# Mutating a minibinder against an HPt domain-containing protein

The target is an HPt domain-containing protein from unclassified Bacillota.

Target sequence: MEENISLFIKDMGIDSLEDIVGLYQDFMDECNQLVLEIEKSFEENSFDMVFTEKLLHNLKGVSANLYVNEVFEKATILDDLLKTQDKNSYVYKEMFHLWQQVLAAYTVAKVGIINYFLQRGYNLTS

Starting binder: MRRRRRRRFLYFRSGMTADEREELARRRLERLLRIYARLVEKIAEEAPRRPPEEVERRFERIDDFFEALIERAFDRYLEAVEVKREERR

Modelled complex:
């Protein structure tokens, strides 16, 4: 995350970390809720693929925008699979496996975001 | 009603009041607008000392980034206002 956030700051021409600390806090707050809803969707007896793809597409998009690249990459793979699905229980296991990879990437990304700003005098919450 | 509320509140903690959701959504939108305005002002101030093609690429980059974020934040704010209005009925 160190390199990713530094590149975001450079590309956007941002002069003050105070301007962007709120963006990354909002990112984590919103994505925490998206992640919780996606988890619930996978745990339900009736898997709502259309709804799940909508949530994942949002996670993918906001991750790309804030240069959270590993989440973007993992979410893209799962989103592409969700878009192409027929109703097949075998594919559900693959979707769930890919979801675990997205969740792992998101967990790592949050630690990286928190550490980046902590080292620079800003406390964010997970 | 419970299904409809769940889909409307995807970006907010469980247990927030309608007032709290509206305030948070408004604050998120205002942050994006403030940052965007500041970046536009900075590019405009630097423009006379920069190649025109560089200035154009910088405006395009921040417009591409912020347009989608602001639109989504605005939609979330309008949804929060509508939910608050519905609860008053």
């Amino acid at each position: 995350m160190e390199e990713n956030i530094s590149l975001f700051i450079k590309d956007m021409g941002i002069d003050s970390l105070e301007d962007i600390v709120g963006l990354y806090q909002d990112f984590m707050d919103e994505c925490n809720q998206l992640v919780l809803e996606i988890e619930k969707s996978f745990e339900e007896n009736s898997f709502d693929m259309v709804f799940t793809e909508k949530l994942l597409h949002n996670l993918k998009g906001v991750s790309a925008n804030l240069y959270v690249n590993e989440v973007f990459e993992k979410a893209t793979i799962l989103d592409d699979l969700l878009k192409t699905q027929d109703k097949n229980s075998y594919v559900y296991k693959e979707m769930f496996h890919l979801w675990q990879q997205v969740l792992a990437a998101y967990t790592v990304a949050k630690v990286g975001i928190i550490n980046y700003f902590l080292q620079r005098g800003y406390n964010l919450t997970s | 009603m419970r299904r409809r509320r769940r889909r409307r509140f995807l970006y907010f903690r469980s247990g927030m009041t309608a007032d709290e959701r509206e305030e948070l959504a408004r604050r998120r939108l205002e942050r994006l607008l403030r940052i965007y305005a500041r970046l536009v002002e900075k590019i405009a101030e630097e423009a006379p000392r920069r190649p025109p093609e560089e200035v154009e690429r910088r405006f395009e980059r921040i417009d591409d980034f912020f347009e989608a974020l602001i639109e989504r934040a605005f939609d979330r704010y309008l949804e929060a206002v509508e939910v608050k209005r519905e609860e008053r009925r």

All structures and outcomes here are computed predictions, not laboratory measurements.

## R31H/F65H

On binder helix 2, Arg31 lies against target Gly22 and Leu23 and forms a salt bridge with Asp26. On helix 3, Phe65 rests on target Met12 and Asn65.

The variant comes out far behind the starting baseline in the prediction, with no reliable placement on the target. Histidine is short and mostly neutral at 31, and more polar than phenylalanine at 65, so either mutation could be responsible.

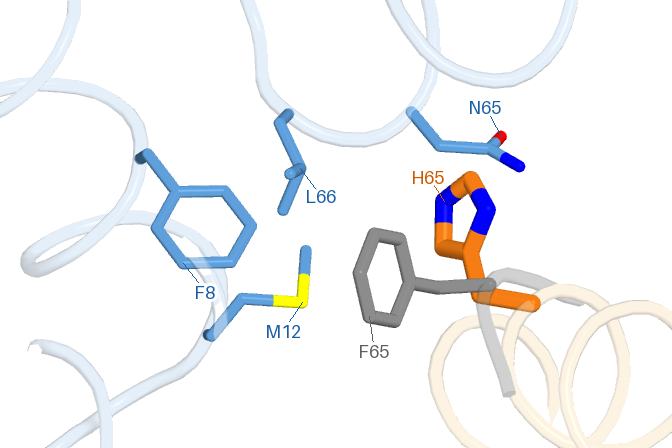
F65H overlaid on the earlier pose near target Phe8, Met12, Asn65 and Leu66, with the old side chain gray, the new orange and target residues blue. Here and below, any dashes link polar atoms that lie close in one sampled model; the text follows the consensus of the predictions, so the two can differ.

## R7V/R38K/E41A

Binder Arg7, on helix 1, leans on target Phe51. On helix 2, Arg38 pairs with target Asp19, while Glu41 has no lasting partner.

The prediction is about level, so the baseline stays. Val7 gives up Phe51 and Lys38 keeps the salt bridge, while target Glu30 trades binder Arg28 for Arg72. Lysine seems an adequate source of positive charge at 38.

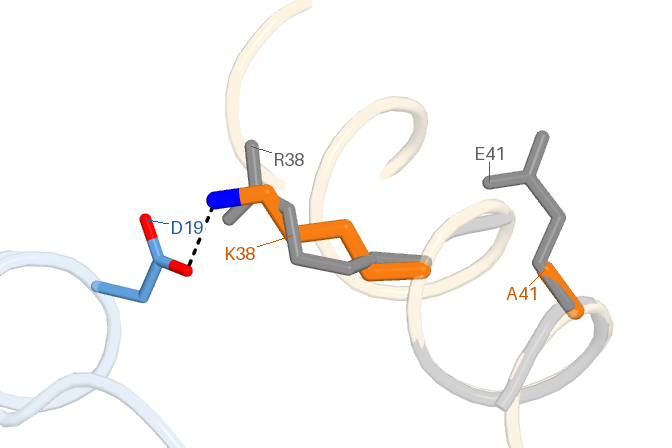
R38K and E41A, shown with target Asp19.

## R7G/F12V/I62V

Besides the Arg7 contact with target Phe51, this affects binder Phe12, a loop residue grazing target Gln33, and Ile62, which meets target Met12 from helix 3.

This one comes out behind. Gly7 and Val12 hold no contacts, Val62 hardly reaches Met12, and binder Leu10 also leaves Phe51. Smaller side chains probably cost packing, and glycine may loosen helix 1.

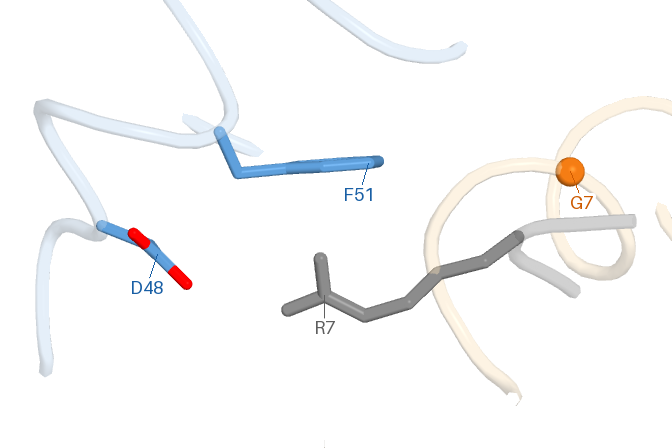
R7G, shown with target Asp48 and Phe51.

## R31Y/I35E/R58F

Binder Arg31 pairs with target Asp26, and Ile35, a turn further along, covers target Asp19 and Leu23. Arg58, on helix 3, only brushes target Gly13.

The prediction puts the variant far behind, without a dependable pose. Removing a salt bridge while placing a carboxylate beside Asp19 plausibly suits this acidic surface poorly, though no mutation is isolated.

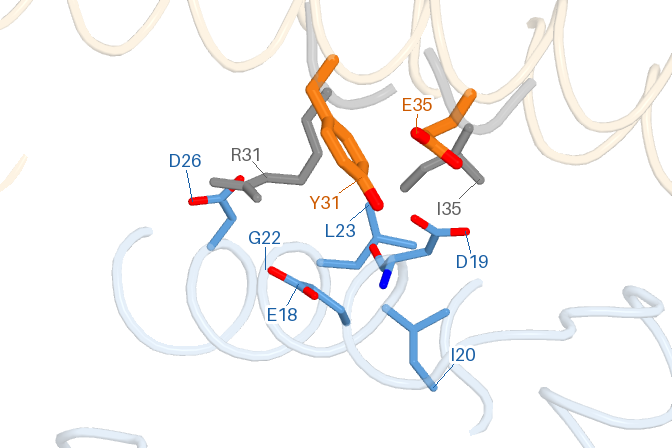
R31Y and I35E overlaid on the earlier pose near target Asp19, Gly22, Leu23 and Asp26.

## K42R/R61H

Binder Lys42, on helix 2, hydrogen-bonds to the target's Gly13 backbone and pairs with Asp15. Arg61, on helix 3, bonds to the target's Asp11 backbone and lies against Asp11 and Met12.

The pair comes out behind. Arg42 keeps the Gly13 bond but loses Asp15, and His61 retains only Met12. Both positions appear sensitive to reach and shape, as even the swap that preserves charge drops a salt bridge.

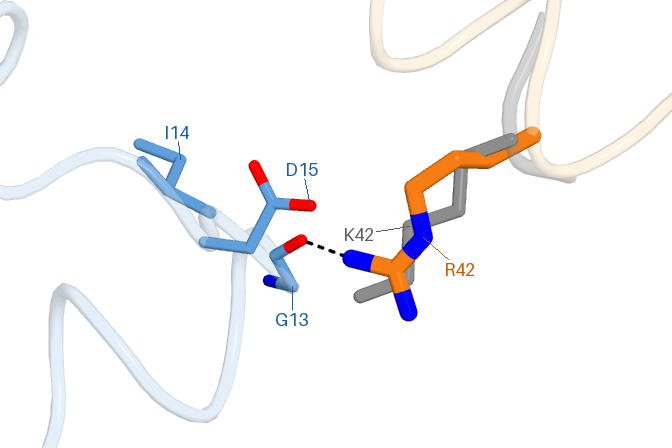
K42R beside target Gly13, Ile14 and Asp15.

## Y11F/R13Q/I35F

On helix 1, binder Tyr11 contacts target Glu30 and Leu34 and hydrogen-bonds to Asn58. The loop residue Arg13 skims target Gln33, and Ile35 sits over target Asp19 and Leu23.

The variant lands far behind, and its position on the target is uncertain. Phe11 lacks the hydroxyl for the Asn58 bond and Phe35 may be too bulky, but these effects cannot be separated.

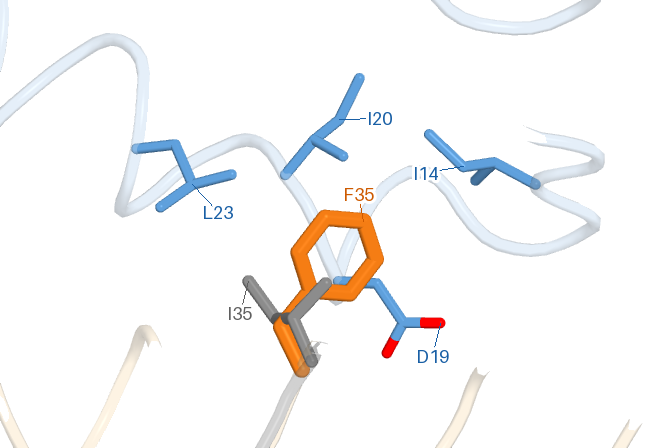
I35F among target Ile14, Asp19, Ile20 and Leu23.

## R8Y/L69M

Binder Arg8, on helix 1, makes no regular contact. Leu69, on helix 3, touches target Asn65.

This variant comes out ahead and becomes the baseline. Met69 reaches target Val62 as well as Asn65, and binder Ile35 picks up target Ile14, although binder Leu32 leaves Leu23. Methionine's longer, flexible chain is the likelier explanation, but Tyr8 could contribute without touching the target.

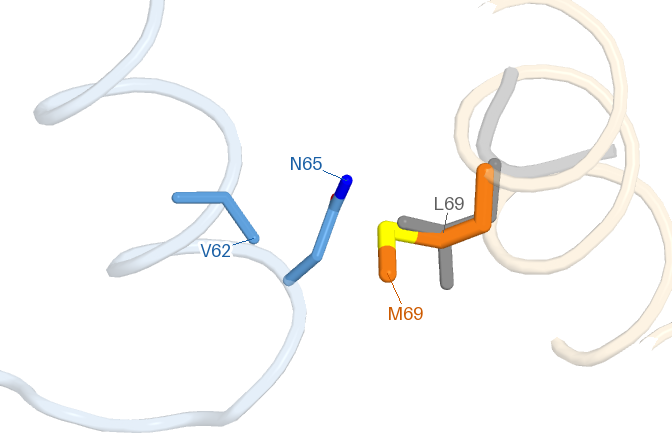
L69M next to target Val62 and Asn65.

## I35V/L39A/M69E

Binder Ile35 now spans target Ile14, Asp19 and Leu23. Its helix 2 neighbor Leu39 also meets Ile14, and Met69 covers target Val62 and Asn65.

The result falls behind the new baseline. Val35 keeps only Asp19, and Ala39 scarcely reaches Ile14. Glu69 hydrogen-bonds to Asn65 but loses Val62 and sits near target Glu30. Thinner hydrophobic packing and charge repulsion probably outweigh the new bond.

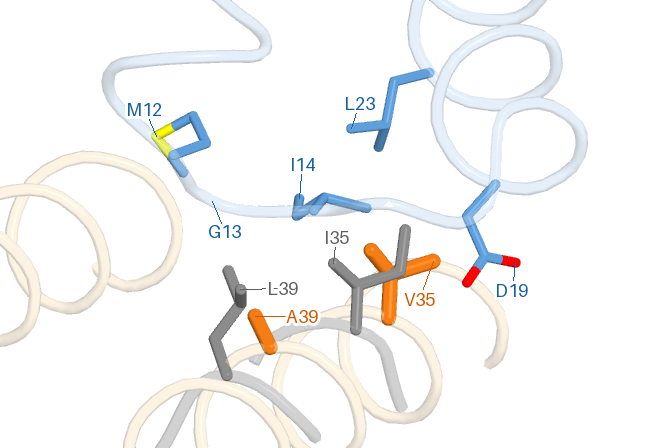
I35V and L39A, with target Met12, Ile14, Asp19 and Leu23.

## R5A

Binder Arg5, on helix 1, has no consistent target partner.

The prediction is essentially unchanged, and the mutation is not kept. Ala5 makes no contact either, suggesting that this charge contributes little.

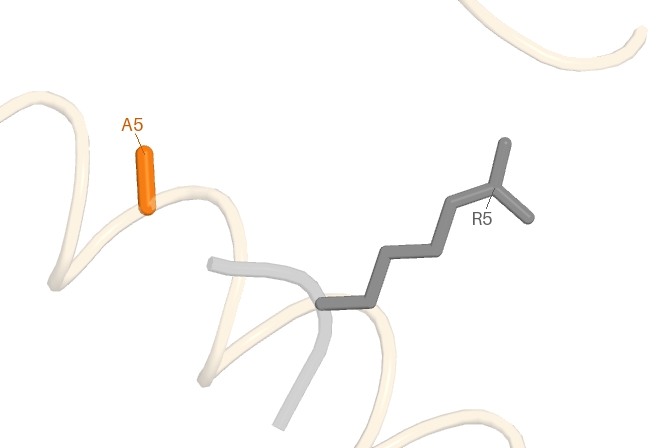
R5A, with the old binder overlaid on the new pose and no target residue close enough to draw.

## S14Y/R31M/R34N

Binder Ser14, in a loop, grazes target Gln33. Arg31 contacts target Gly22 and pairs with Asp26, while Arg34, also on helix 2, lightly touches target Asp19.

The variant comes out far behind, with no trustworthy binding geometry. Helix 2 loses positive charges facing target aspartates, a plausible cause. Every Arg31 replacement so far has fared this way, though always alongside other mutations.

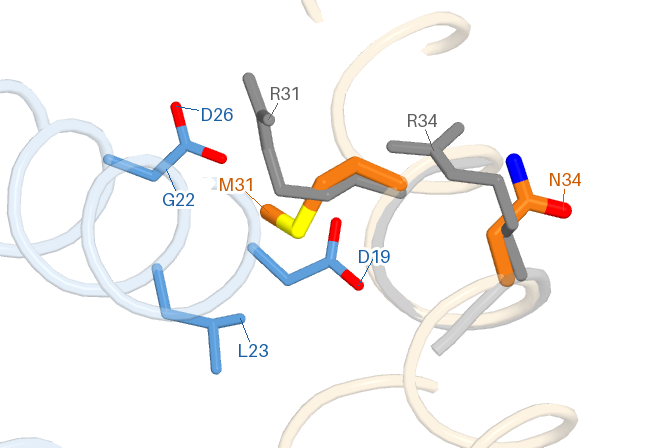
R31M and R34N overlaid on the earlier pose near target Asp19, Gly22, Leu23 and Asp26.

## R34Y

Here binder Arg34, with its faint contact to target Asp19, changes alone.

The prediction places it far behind. Tyr34 still skims Asp19, while binder Ile35 loses target Ile14 and binder Arg72 loses target Val62. These modest shifts hardly explain so large a drop; positive charge near Asp19 may matter more than the contacts suggest.

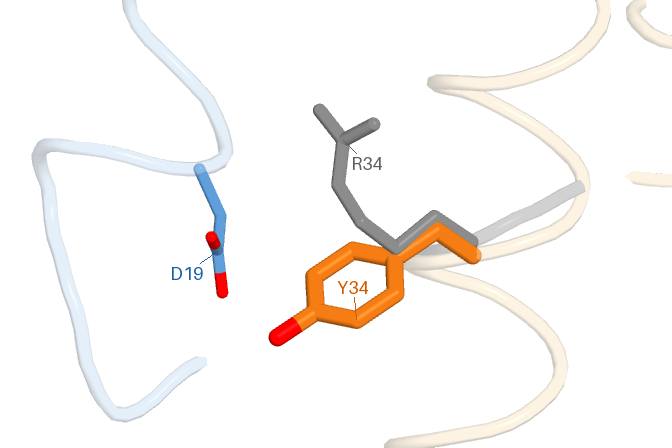
R34Y near target Asp19.

## L10S

Binder Leu10, on helix 1, rests against target Glu37, Phe51 and Leu55.

Serine comes out ahead and is carried into the baseline. It keeps Glu37 and Leu55 but drops Phe51, and binder Arg13 settles against target Gln33. A small polar residue may sit more comfortably beside Glu37, though the contacts offer no clear explanation.

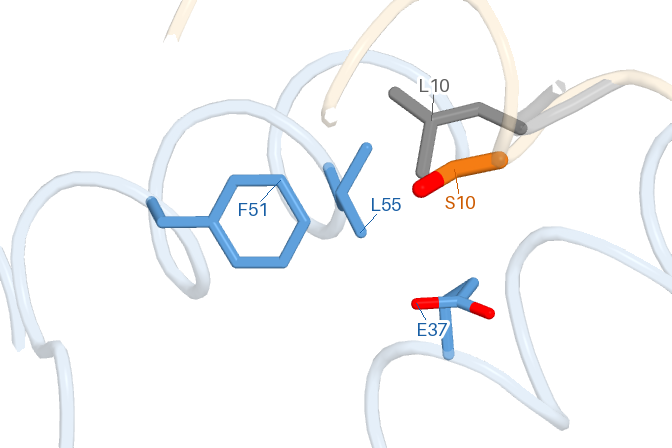
L10S with target Glu37, Phe51 and Leu55.

## F12N/L39M/R61H

Binder Phe12 brushes target Gln33, Leu39 meets target Ile14, and Arg61 lies along target Asp11 and Met12, bonding to the Asp11 backbone.

This combination ends up far behind and cannot be placed with confidence. His61 lost that bond earlier and may do so again, but the other mutations could share the blame.

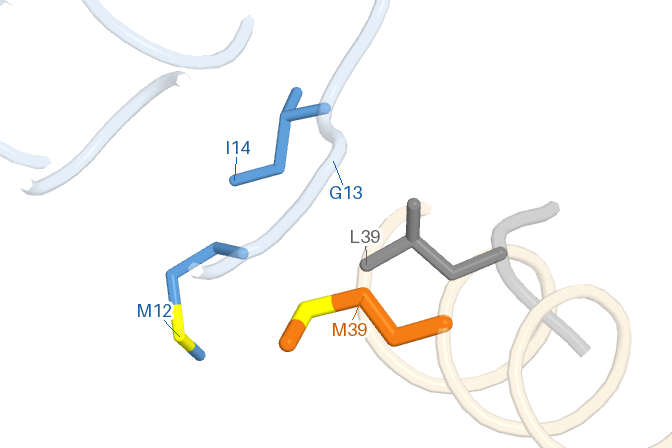
L39M near target Met12, Gly13 and Ile14.

## R3E/R38K/D64R

Binder Arg3, on helix 1, forms a salt bridge with target Asp48, as Arg38 does with target Asp19. Asp64, on helix 3, has no stable contact.

The variant comes out ahead, and all three mutations join the baseline. Glu3 grazes target Val50 and Lys54, while binder Arg6 switches from target Glu44 to Asp48. Lys38 keeps its bridge, and Arg64 stays unpaired. R38K appeared earlier in a level variant, so the gain may come from the charge reversals, but none is tested alone.

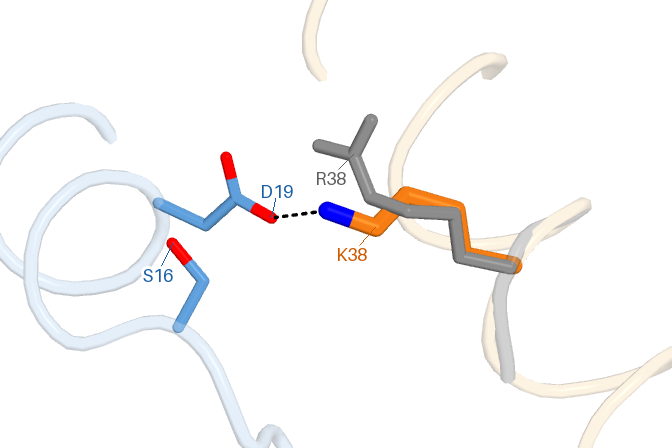
R38K beside target Ser16 and Asp19.

## I35L/R58H/A68I

Binder Ile35 covers target Ile14, Asp19 and Leu23. On helix 3, Arg58 has no persistent partner and Ala68 just reaches target Asn65.

The prediction has this variant behind. His58 gains packing and a backbone hydrogen bond with target Met12, and Ile68 adds little. Leu35 loses Leu23, however, and binder Arg6, Arg7 and Ser10 each shed a contact. Those losses apparently outweigh the gains.

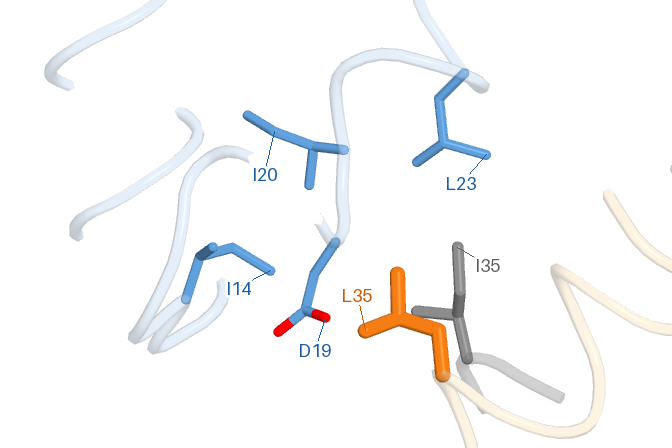
I35L among target Ile14, Asp19, Ile20 and Leu23.

## R28L

In this baseline, binder Arg28 on helix 2 only skims target Asp26, Asp29 and Glu30.

Leucine comes out far behind. It lies against Asp26, but the pose shifts: binder Arg6 loses target Asp48 and Phe51, and Arg7 loses target Lys54. A hydrophobic side chain is probably a poor match for this acidic cluster.

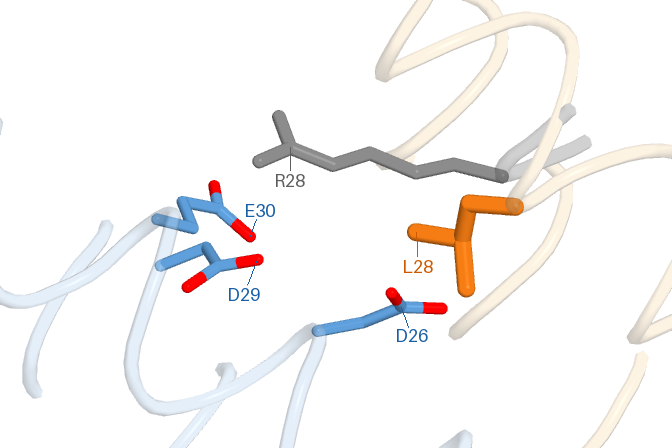
R28L facing target Asp26, Asp29 and Glu30.

## I35L/P51D

Binder Ile35, over target Ile14, Asp19 and Leu23, now changes together with Pro51, a loop residue without regular target contact.

The pair finishes behind. Leu35 again misses Leu23, and binder Arg34 loses a salt bridge to Asp19, although Arg28 gains one to target Asp26. The repeated loss suggests that isoleucine's branching fits better, but an effect of Asp51 on the loop remains possible.

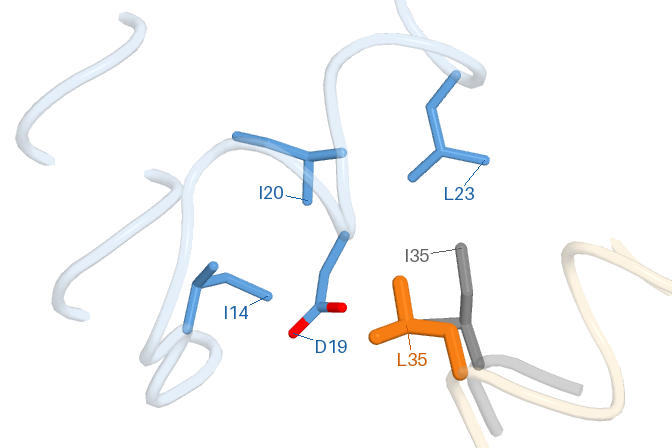
I35L with target Ile14, Asp19, Ile20 and Leu23.

## R28K

Binder Arg28, loosely touching target Asp26, Asp29 and Glu30, is replaced with its charge preserved.

Lysine comes out behind, though by less than leucine. It contacts Asp26 and pairs with Asp29, yet binder Arg6 and Arg7 lose the same contacts as with Leu28. Charge seems to help without being sufficient; arginine's broad tip may better preserve the binder's orientation.

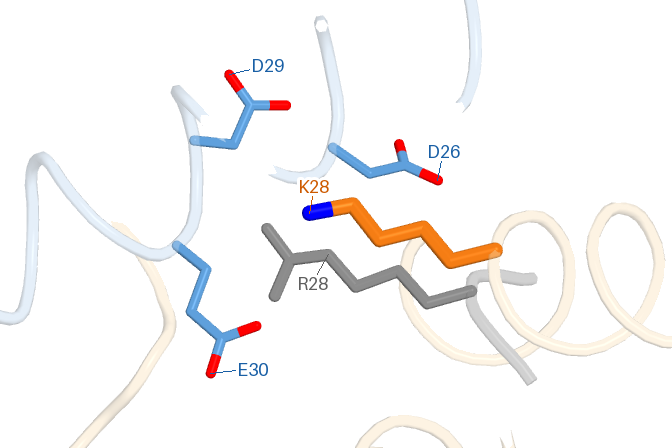
R28K facing target Asp26, Asp29 and Glu30.

## What this target wants from a binder

The best design carries R3E/R8Y/L10S/R38K/D64R/L69M. It comes out far ahead of the start in the prediction, with a confidently modelled interface.

Final binder: MRERRRRYFSYFRSGMTADEREELARRRLERLLRIYAKLVEKIAEEAPRRPPEEVERRFERIDRFFEAMIERAFDRYLEAVEVKREERR

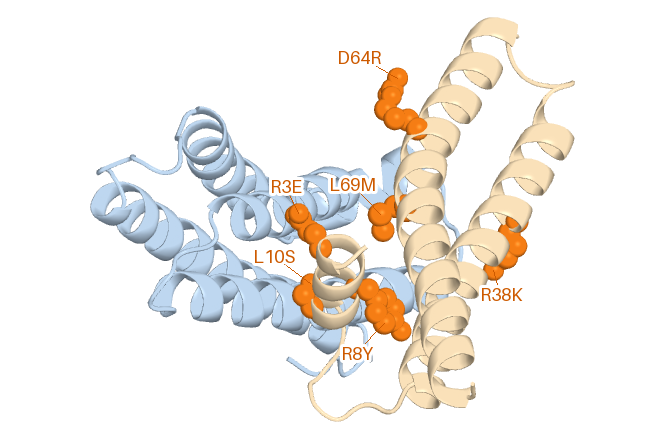
The whole final complex, with the target pale blue, the binder pale orange and side chains that differ from the start as orange spheres.

The predictions favor positive charges along binder helix 2: Arg28 near the target's acidic cluster, Arg31 at Asp26, Arg34 and either lysine or arginine at 38 facing Asp19, and Lys42 at Asp15. Single mutations support Arg28 and Arg34 directly, while the case for the others rests on combinations.

They also favor well-fitted hydrophobic side chains: binder Ile35 and Leu39 over target Ile14, with Ile35 reaching Leu23; Phe65 against target Phe8, Met12 and Leu66; and Met69 on target Val62. Among the polar contacts, binder Arg61 bonds to the target's Asp11 backbone, and Arg72 and Arg76 pair with target Glu30. On helix 1, Arg6 pairs with target Asp48, Tyr11 bonds to target Asn58, and serine is preferred over leucine at 10.

The changes to avoid, going by these predictions, are neutralizing the helix 2 arginines, putting acids at 35 or 69 beside target carboxylates, and shrinking or reshaping the side chains over target Ile14 and Leu23.